A binder for this site on the immunity 63 family protein from Lactiplantibacillus must cover nonpolar side chains on the target's helices while accommodating charged and polar neighbors, which are costly to bury without partners. All structures and binding outcomes here are computed, not measured.

Target sequence: MYSERGTENTHNVTDNLFEITYWVISSITDTLAIAYMRAHISSNQTQRKVIFDQKLRLLSMVGENYKKAGEIEISEGLKTAPL

Starting antibody Fv: VH: QVQLQESGPGLVKPSETLSLTCTVSGGSGTRGVIYWGWIRQPPGKGLEWIGSIWFLGRTDYNPSLKSRVTISVDTSKNQFSLKMNSMTAADTAVYYCARKIFDLFASGSGYGLNFVDYWGQGTLVTVSS VL: QSALTQPPSVSGAPGQRVAISCTGSSAITENGFNVHWYQQLPRTAPKLLIYGNTLRPSGVPDRFSGSQSGTSASLVITGLQPEDEADYFCQSLELKDFALVFGTGTKVTVL

In silico complex, binder last:
Amino acid sequence: MYSERGTENTHNVTDNLFEITYWVISSITDTLAIAYMRAHISSNQTQRKVIFDQKLRLLSMVGENYKKAGEIEISEGLKTAPL
Amino acid sequence: QVQLQESGPGLVKPSETLSLTCTVSGGSGTRGVIYWGWIRQPPGKGLEWIGSIWFLGRTDYNPSLKSRVTISVDTSKNQFSLKMNSMTAADTAVYYCARKIFDLFASGSGYGLNFVDYWGQGTLVTVSS
Amino acid sequence: QSALTQPPSVSGAPGQRVAISCTGSSAITENGFNVHWYQQLPRTAPKLLIYGNTLRPSGVPDRFSGSQSGTSASLVITGLQPEDEADYFCQSLELKDFALVFGTGTKVTVL
């Protein structure tokens, strides 16, 4: 039956929820980390490194799975825009 | 595709308050942090950034205008607004709403990229008695 | 004065190459200098042309190119066409105030 083939299992719903939640949390932690960097501008550090370090600190306060997702996102992004 | 549309009065008397609204329609996610902004252009002149707002309300303003500008957002209506007090003839300009992107990953700079990827069509505001 | 300075005008014949400079003050360039370019056709809103010094959004012809070195950036138009007659603005960020700063603008005239 086409209706049976279209039914998603509970794991698919959970994965979508985490992805949506991570997207929102990542956006918020980006903005907070940018604000942190703006308050800590220093010639001794690249500003993006300050942002990323703070973002990961904030994500770890939400949960270890959020920190790990953040590390993956930052690592992938740095392939196109190295520090 | 994102579309931005300004609305509000085209004529404001000196010393009065300008109030403009931008309605955001269409959509797409993008990489980077989205800010909603206002930019103006006096006739025949260059572009001046007024300020920007993040969807949860954090604002940044042009220091030369900050004392008389308020930007707000209403996410339930997909709108953001500009209020500018104490208007004078020098404030006559085309007013644009805009979407600004802060992209941390597009190039290897010290703080990332901050650019406007979508502009409204603009609305002329004349300050005259 | 302006933190981003452009020549007021440049001109070229159809098919020629024109270049527009954009020079930043220390306040704009000291924490990294990222330049974006906008084309404003007569009586229209600006449109993003180049971002991140060199990147073209989808739909922008490859005859438009950007570069950046030191405290200066450049927009180059090759194969100049009549429809390229417009005002061109560079833009960067003043980081301390998180402020978008636009260049003084350059009118391109096609002869």

Numbering runs sequentially along each chain. At the start, the heavy-chain CDR-H1 and CDR-H2 loops meet the target between Ile28 and Arg38, and light-chain CDR-L3 lies against target Ile34, Arg38 and Ile41. CDR-H3 reaches target Ile34, Ile51, Phe52, Ile74 and Gly77 and forms backbone hydrogen bonds with target Gln47 and Arg48. Each variant is made from and compared with the parent, the best design so far.

Next to the parent, the light-chain Phe98→Trp variant is predicted to bind the target far worse. The CDR-L3 phenylalanine rests on target Ile34 and Arg38, whereas the variant cannot be placed reliably on the target. Tryptophan is also aromatic, but its larger ring system may not fit this space. Phe98 stays.

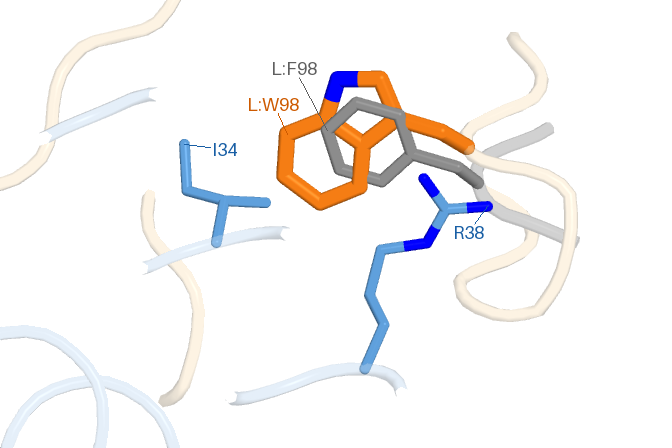
Light-chain Phe98→Trp, with the old side chain in gray, the new one in orange and target Ile34 and Arg38 in blue. Dashes in these pictures mark polar contacts in a single prediction; a bond that most other predictions lack is treated as absent in the text.

The model suggests that heavy-chain Phe105→Leu with light-chain Phe98→Tyr leaves affinity much lower than before. In the parent, Phe105 of CDR-H3 covers target Phe52, Ile74 and Gly77. Leucine offers less surface there, while tyrosine adds a hydroxyl to the ring beside target Ile34 and Arg38. No dependable complex emerges, and the pair is dropped without showing which swap is responsible.

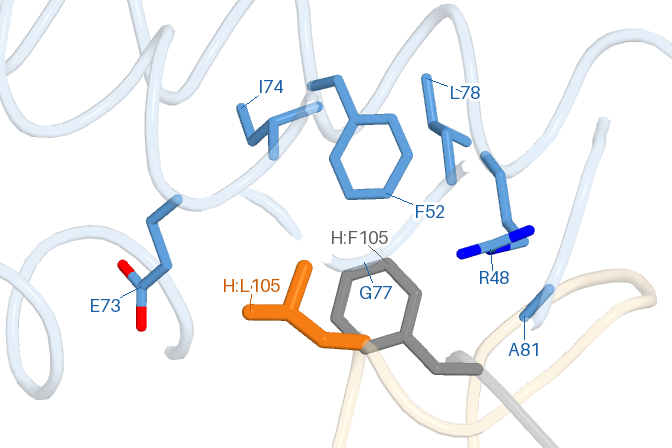
Heavy-chain Phe105→Leu with target residues including Phe52, Ile74 and Gly77.

The complex bearing heavy-chain Phe105→Leu and Gly108→Thr is likely much looser than the parent's. Gly108 in CDR-H3 only grazes target Arg48, and the variant's contacts are uncertain. Threonine could restrict a loop shape that glycine allows, and the repeated loss of the ring at 105 is also suspect, although neither swap is tested alone. Both are discarded.

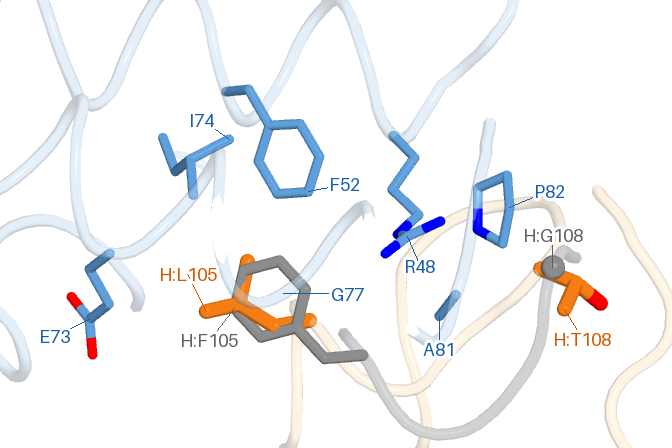
Heavy-chain Phe105→Leu and Gly108→Thr with target Arg48, Phe52, Ile74 and Pro82.

For light-chain Phe98→Leu, the predicted effect on binding is strongly unfavorable. The ring that lies on target Ile34 and Arg38 is gone, and the variant finds no well-defined binding mode. Since tryptophan also fares poorly, this position seems to need the size and flat shape of phenylalanine as well as its hydrophobicity. The parent stands.

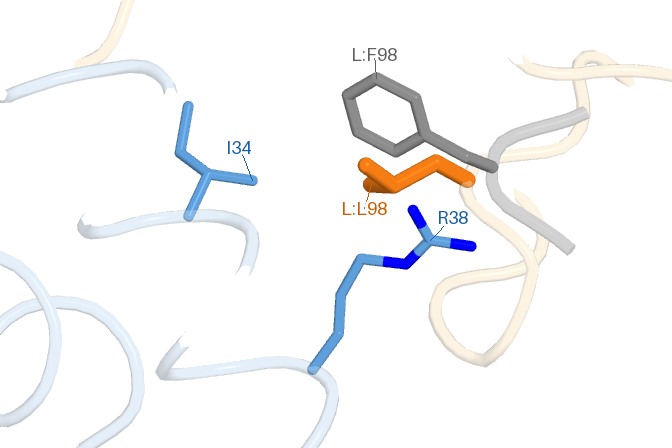
Light-chain Phe98→Leu beside target Ile34 and Arg38.

With heavy-chain Tyr35→Val, the modelled binder appears to hold the target much less tightly. This CDR-H1 tyrosine only brushes target Thr31 and Ile34, yet without it the binder's placement becomes uncertain. Such light contact does not explain the loss; the ring may instead support neighboring loops. Tyr35 is retained.

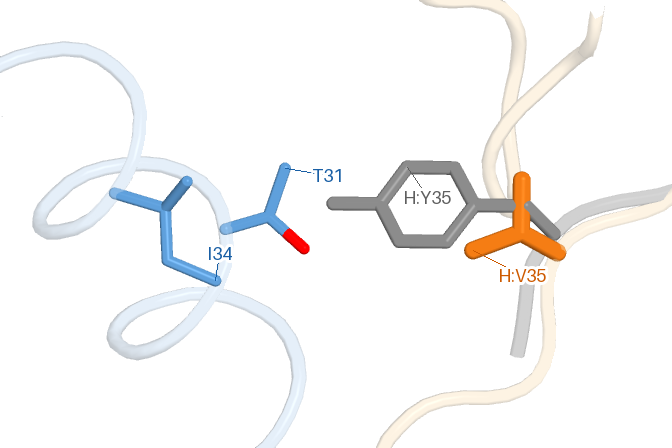
Heavy-chain Tyr35→Val, laid onto the parent's pose, with target Thr31 and Ile34.

Compared with the parent, the variant with heavy-chain Leu104→Trp and light-chain Phe98→Tyr is expected to bind far worse. Leu104 in CDR-H3 fits against target Ile51 and Phe52 and makes a backbone hydrogen bond with target Arg48. Tryptophan might crowd this arrangement, but there is no trustworthy structure to check, and the light-chain swap could equally be the cause. Neither is kept.

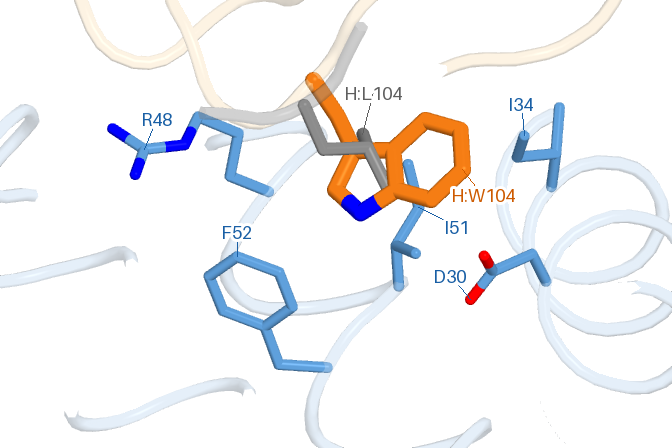
Heavy-chain Leu104→Trp with target Ile34, Arg48, Ile51 and Phe52.

The model suggests that heavy-chain Leu56→Phe lowers affinity. The CDR-H2 leucine sits against target Ile28, while the phenylalanine variant has no reliable bound geometry. A rigid ring may fit that branched aliphatic partner less readily, and Leu56 remains.

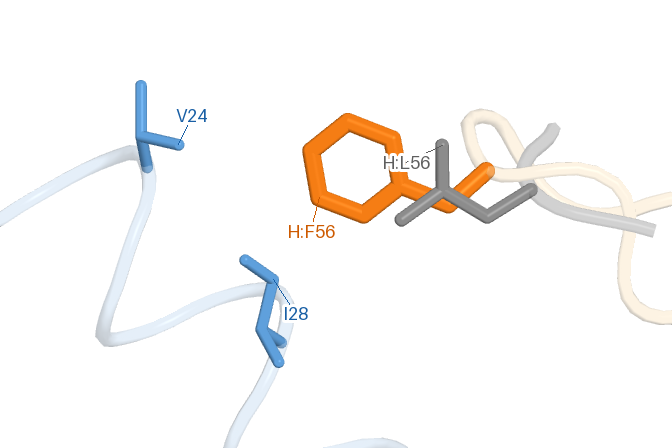
Heavy-chain Leu56→Phe near target Val24 and Ile28.

The complex bearing heavy-chain Phe55→Pro and Arg58→Met is likely tighter than the parent's. In CDR-H2, Arg58 scarcely reaches target Thr31 and Ala35, whereas Met58 settles onto target Ala35 and Arg38. Methionine plausibly supplies nonpolar contact while removing a positive charge near the target's arginine. Proline, which may stiffen the loop, trades a faint contact with target Ser27 for one with Thr31.

Heavy-chain Trp54 gives up its hydrogen bond and packing with target Thr31 and meets Ile34, while heavy-chain Leu56 gains target Thr31 and heavy-chain Phe102 gains target Ile51. The two swaps cannot be credited separately, and both enter the new parent.

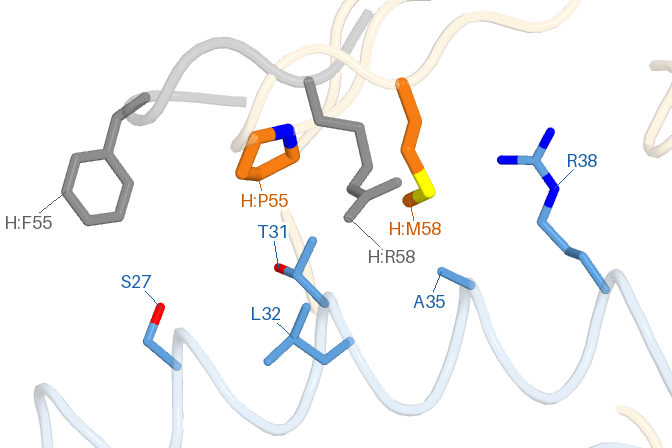
Heavy-chain Phe55→Pro and Arg58→Met with target Ser27, Thr31, Ala35 and Arg38.

For heavy-chain Phe105→Tyr, the computed effect on binding is favorable. Tyrosine preserves the contacts with target Phe52, Ile74 and Gly77 and adds Leu78. The binder shifts, and heavy-chain Ser109 loses its backbone hydrogen bond with target Arg48. The patch seems to suit an aromatic ring, with room at its edge for a hydroxyl. Tyr105 is carried forward.

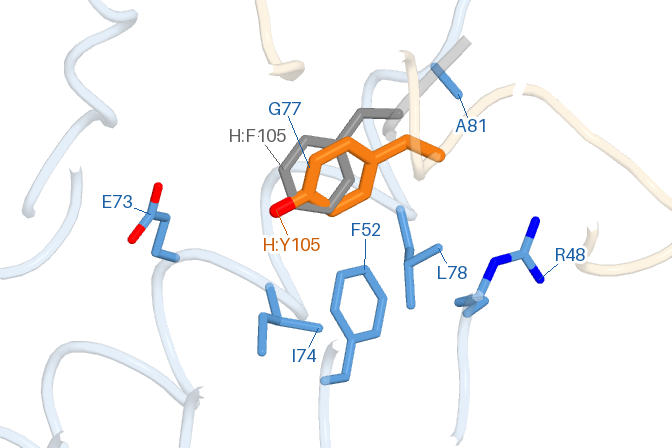
Heavy-chain Phe105→Tyr with target Phe52, Ile74, Gly77 and Leu78.

With heavy-chain Phe102→Gln and Tyr105→Arg, the binder is predicted to hold the target far less tightly. In the parent's CDR-H3, Phe102 lies across target Ile34 and Ile51, and Tyr105 covers the patch around target Phe52. The variant yields no convincing complex, probably because polar and charged groups are poor substitutes for rings on these nonpolar surfaces. Both swaps are rejected, their separate costs unknown.

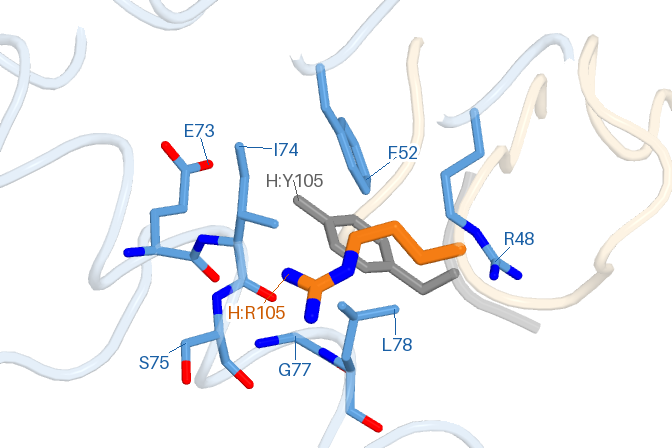
Heavy-chain Tyr105→Arg, laid onto the parent's pose, with target Phe52, Glu73, Ile74 and Leu78.

Next to the parent, the heavy-chain Gly110→Ile variant is predicted to bind worse. This CDR-H3 glycine forms backbone-to-backbone hydrogen bonds with target Gln47 and Arg48. Isoleucine adds packing against target Thr46 and Gln47 but keeps only the Arg48 bond. As the binder shifts, heavy-chain Ser109 regains its backbone bond with target Arg48, while heavy-chain Ser107 and Gly112 lose theirs with target Arg48 and Gln47, respectively. The new packing apparently cannot repay this disruption, and Gly110 stays.

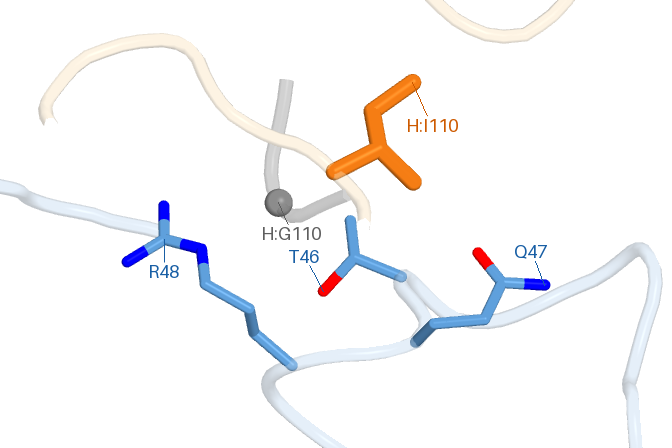
Heavy-chain Gly110→Ile with target Thr46, Gln47 and Arg48.

The model suggests that heavy-chain Lys100→Phe leaves affinity far lower than before. Neither residue at this CDR-H3 position touches the target consistently, although heavy-chain Val33 loses contact with target Asp30. That hardly accounts for so large a drop, which may reflect altered support for the loop. The swap is dropped.

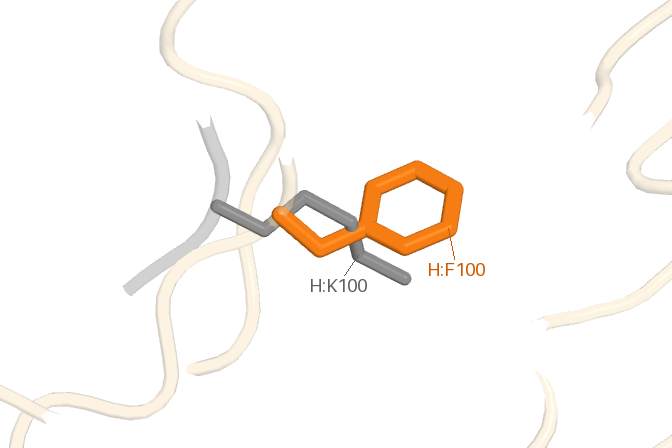
Heavy-chain Lys100→Phe, with no target residue close enough to be drawn.

The complex bearing heavy-chain Asp60→Ala and Ser107→Ile is likely far looser than the parent's. Alanine removes the CDR-H2 carboxylate that forms a salt bridge with target Arg38. Isoleucine puts a branched side chain where CDR-H3 makes a backbone hydrogen bond with target Arg48. Either change could be damaging, and the variant's structure is too uncertain to distinguish them. The parent is unchanged.

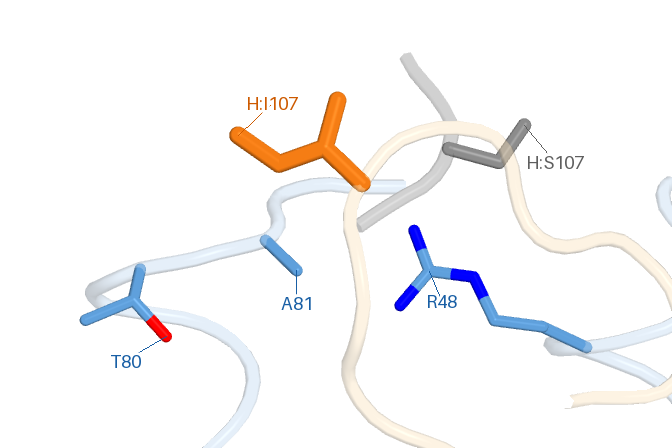
Heavy-chain Ser107→Ile with target Arg48, Thr80 and Ala81.

For heavy-chain Gly112→Leu, the predicted effect is unfavorable. Leucine contacts target Gln47, Arg48 and Ile51 but forfeits glycine's backbone hydrogen bond with Gln47. The binder moves, breaking the backbone bonds of heavy-chain Ser107 with target Arg48 and heavy-chain Gly110 with target Gln47, and heavy-chain Tyr105 leaves target Leu78. As at position 110, backbone fit seems to matter more to CDR-H3 than added bulk. Gly112 is kept.

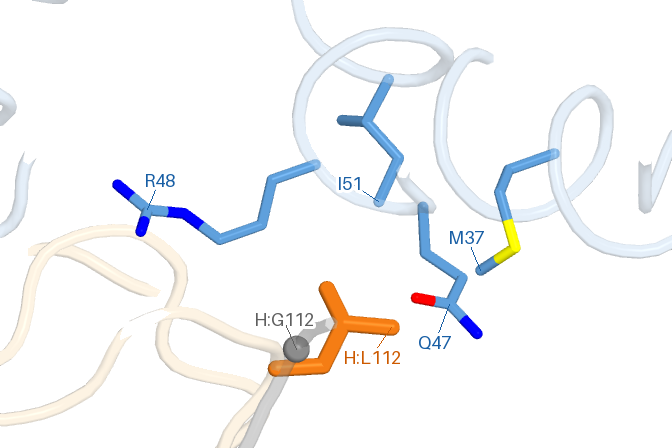
Heavy-chain Gly112→Leu with target Met37, Gln47, Arg48 and Ile51.

With heavy-chain Gly29→His and Phe102→Ile, the modelled binder appears to hold the target about as tightly as before. Gly29 in CDR-H1 skims target Glu4, whereas histidine lies against target Trp23. Ile102 keeps target Ile34 but loses Ile51. In the shifted complex, light-chain Phe98 gains contact with target Ile34 as heavy-chain Val33 loses it, heavy-chain Tyr105 leaves target Leu78, and heavy-chain Gly112 loses its bond with target Gln47. Gains and losses may cancel, and the parent is retained.

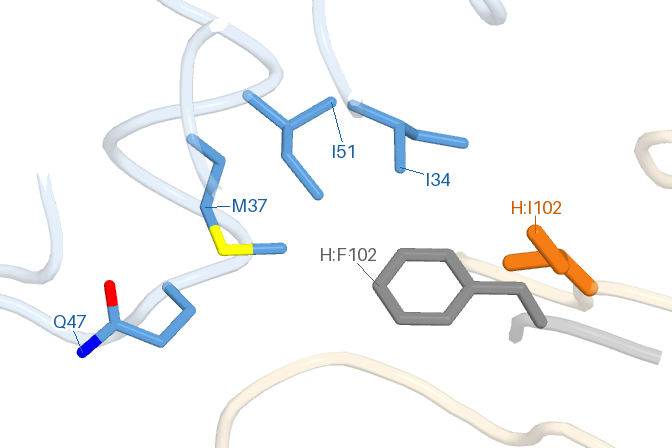
Heavy-chain Phe102→Ile with target Ile34, Met37, Gln47 and Ile51.

Relative to the parent, the heavy-chain Ile34→Trp variant is expected to bind worse. Neither side chain at this CDR-H1 position makes lasting contact with the target, so the extra bulk presumably acts indirectly. The binder shifts and heavy-chain Leu104 gains target Ile34, but heavy-chain Tyr105 loses target Leu78, and heavy-chain Ser107 and Gly112 lose their backbone bonds with the target. The swap is not adopted.

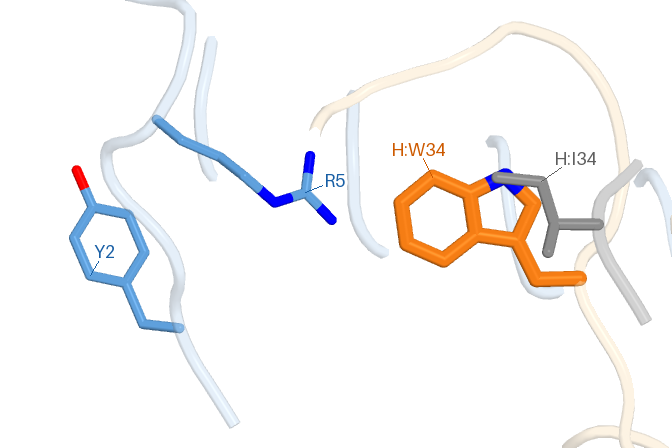
Heavy-chain Ile34→Trp with target Tyr2 and Arg5.

The model suggests that light-chain Leu95→Val leaves affinity lower than before. In the current parent this CDR-L3 leucine only grazes target Gln47, as does valine. Heavy-chain Pro55 gains packing with target Thr31 and heavy-chain Ser109 a backbone bond with target Arg48, while heavy-chain Tyr105 loses target Leu78. These mixed changes do not explain the decline, and the parent stands.

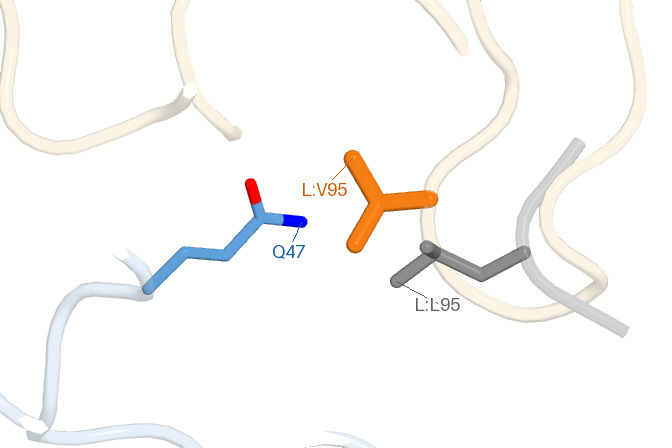
Light-chain Leu95→Val beside target Gln47.

The complex bearing heavy-chain Leu113→Ala and light-chain Leu95→Asn is likely tighter than the parent's. Asparagine hydrogen-bonds with target Gln47, which the leucine and valine side chains cannot do. Position 113 in CDR-H3 has no persistent target contact before or after. The binder shifts and heavy-chain Tyr111 gains target Thr46. The changes at heavy-chain Pro55, Ser109 and Tyr105 seen with valine all recur, so they are unlikely to explain the gain alone. The new hydrogen bond is a plausible contributor, but alanine may also let the loop settle differently. Both swaps are kept.

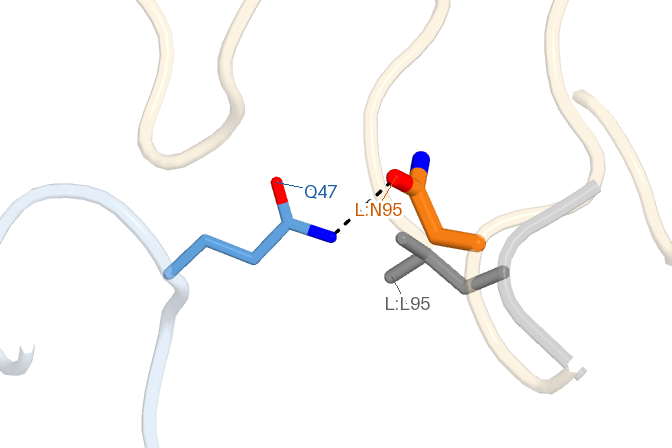
Light-chain Leu95→Asn beside target Gln47, with the old binder laid onto the new pose.

This variant is the best design overall and is predicted to bind far better than the starting Fv, with a confidently modelled interface. It carries heavy-chain Phe55→Pro, Arg58→Met, Phe105→Tyr and Leu113→Ala, together with light-chain Leu95→Asn.

Final design: VH: QVQLQESGPGLVKPSETLSLTCTVSGGSGTRGVIYWGWIRQPPGKGLEWIGSIWPLGMTDYNPSLKSRVTISVDTSKNQFSLKMNSMTAADTAVYYCARKIFDLYASGSGYGANFVDYWGQGTLVTVSS VL: QSALTQPPSVSGAPGQRVAISCTGSSAITENGFNVHWYQQLPRTAPKLLIYGNTLRPSGVPDRFSGSQSGTSASLVITGLQPEDEADYFCQSLENKDFALVFGTGTKVTVL

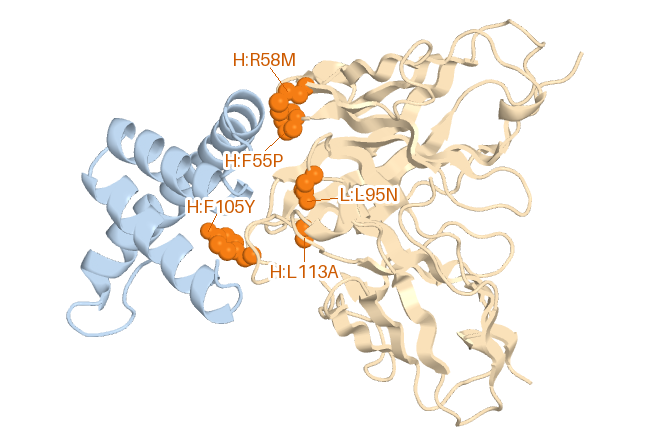
The whole final complex, with the target in pale blue, the binder in pale orange and side chains that differ from the start as orange spheres.

On the target's helices, the predictions favor closely fitted, largely nonpolar side chains. Heavy-chain position 105 suits an aromatic ring, preferably tyrosine, against target Phe52, Ile74 and Gly77. Heavy-chain Val33, Trp54, Phe102 and Leu104 together cover target Ile34, Met37, Ile51 and Phe52, while heavy-chain Pro55 and Leu56 meet target Thr31. Around target Arg38, the favored arrangement combines neutral heavy-chain Met58, acidic heavy-chain Asp60 and phenylalanine at light-chain position 98.

At target Gln47 and Arg48, the predictions favor hydrogen bonding: serines at heavy-chain 107 and 109, glycines at 110 and 112, and probably a polar partner such as asparagine at light-chain 95. They argue against enlarging those glycines or heavy-chain Leu56, resizing light-chain Phe98, or replacing the rings at heavy-chain 102 and 105 together with strongly polar side chains. They also favor keeping heavy-chain Ile34, Tyr35 and Lys100, where the swaps tried weaken predicted binding despite little or no direct contact with the target.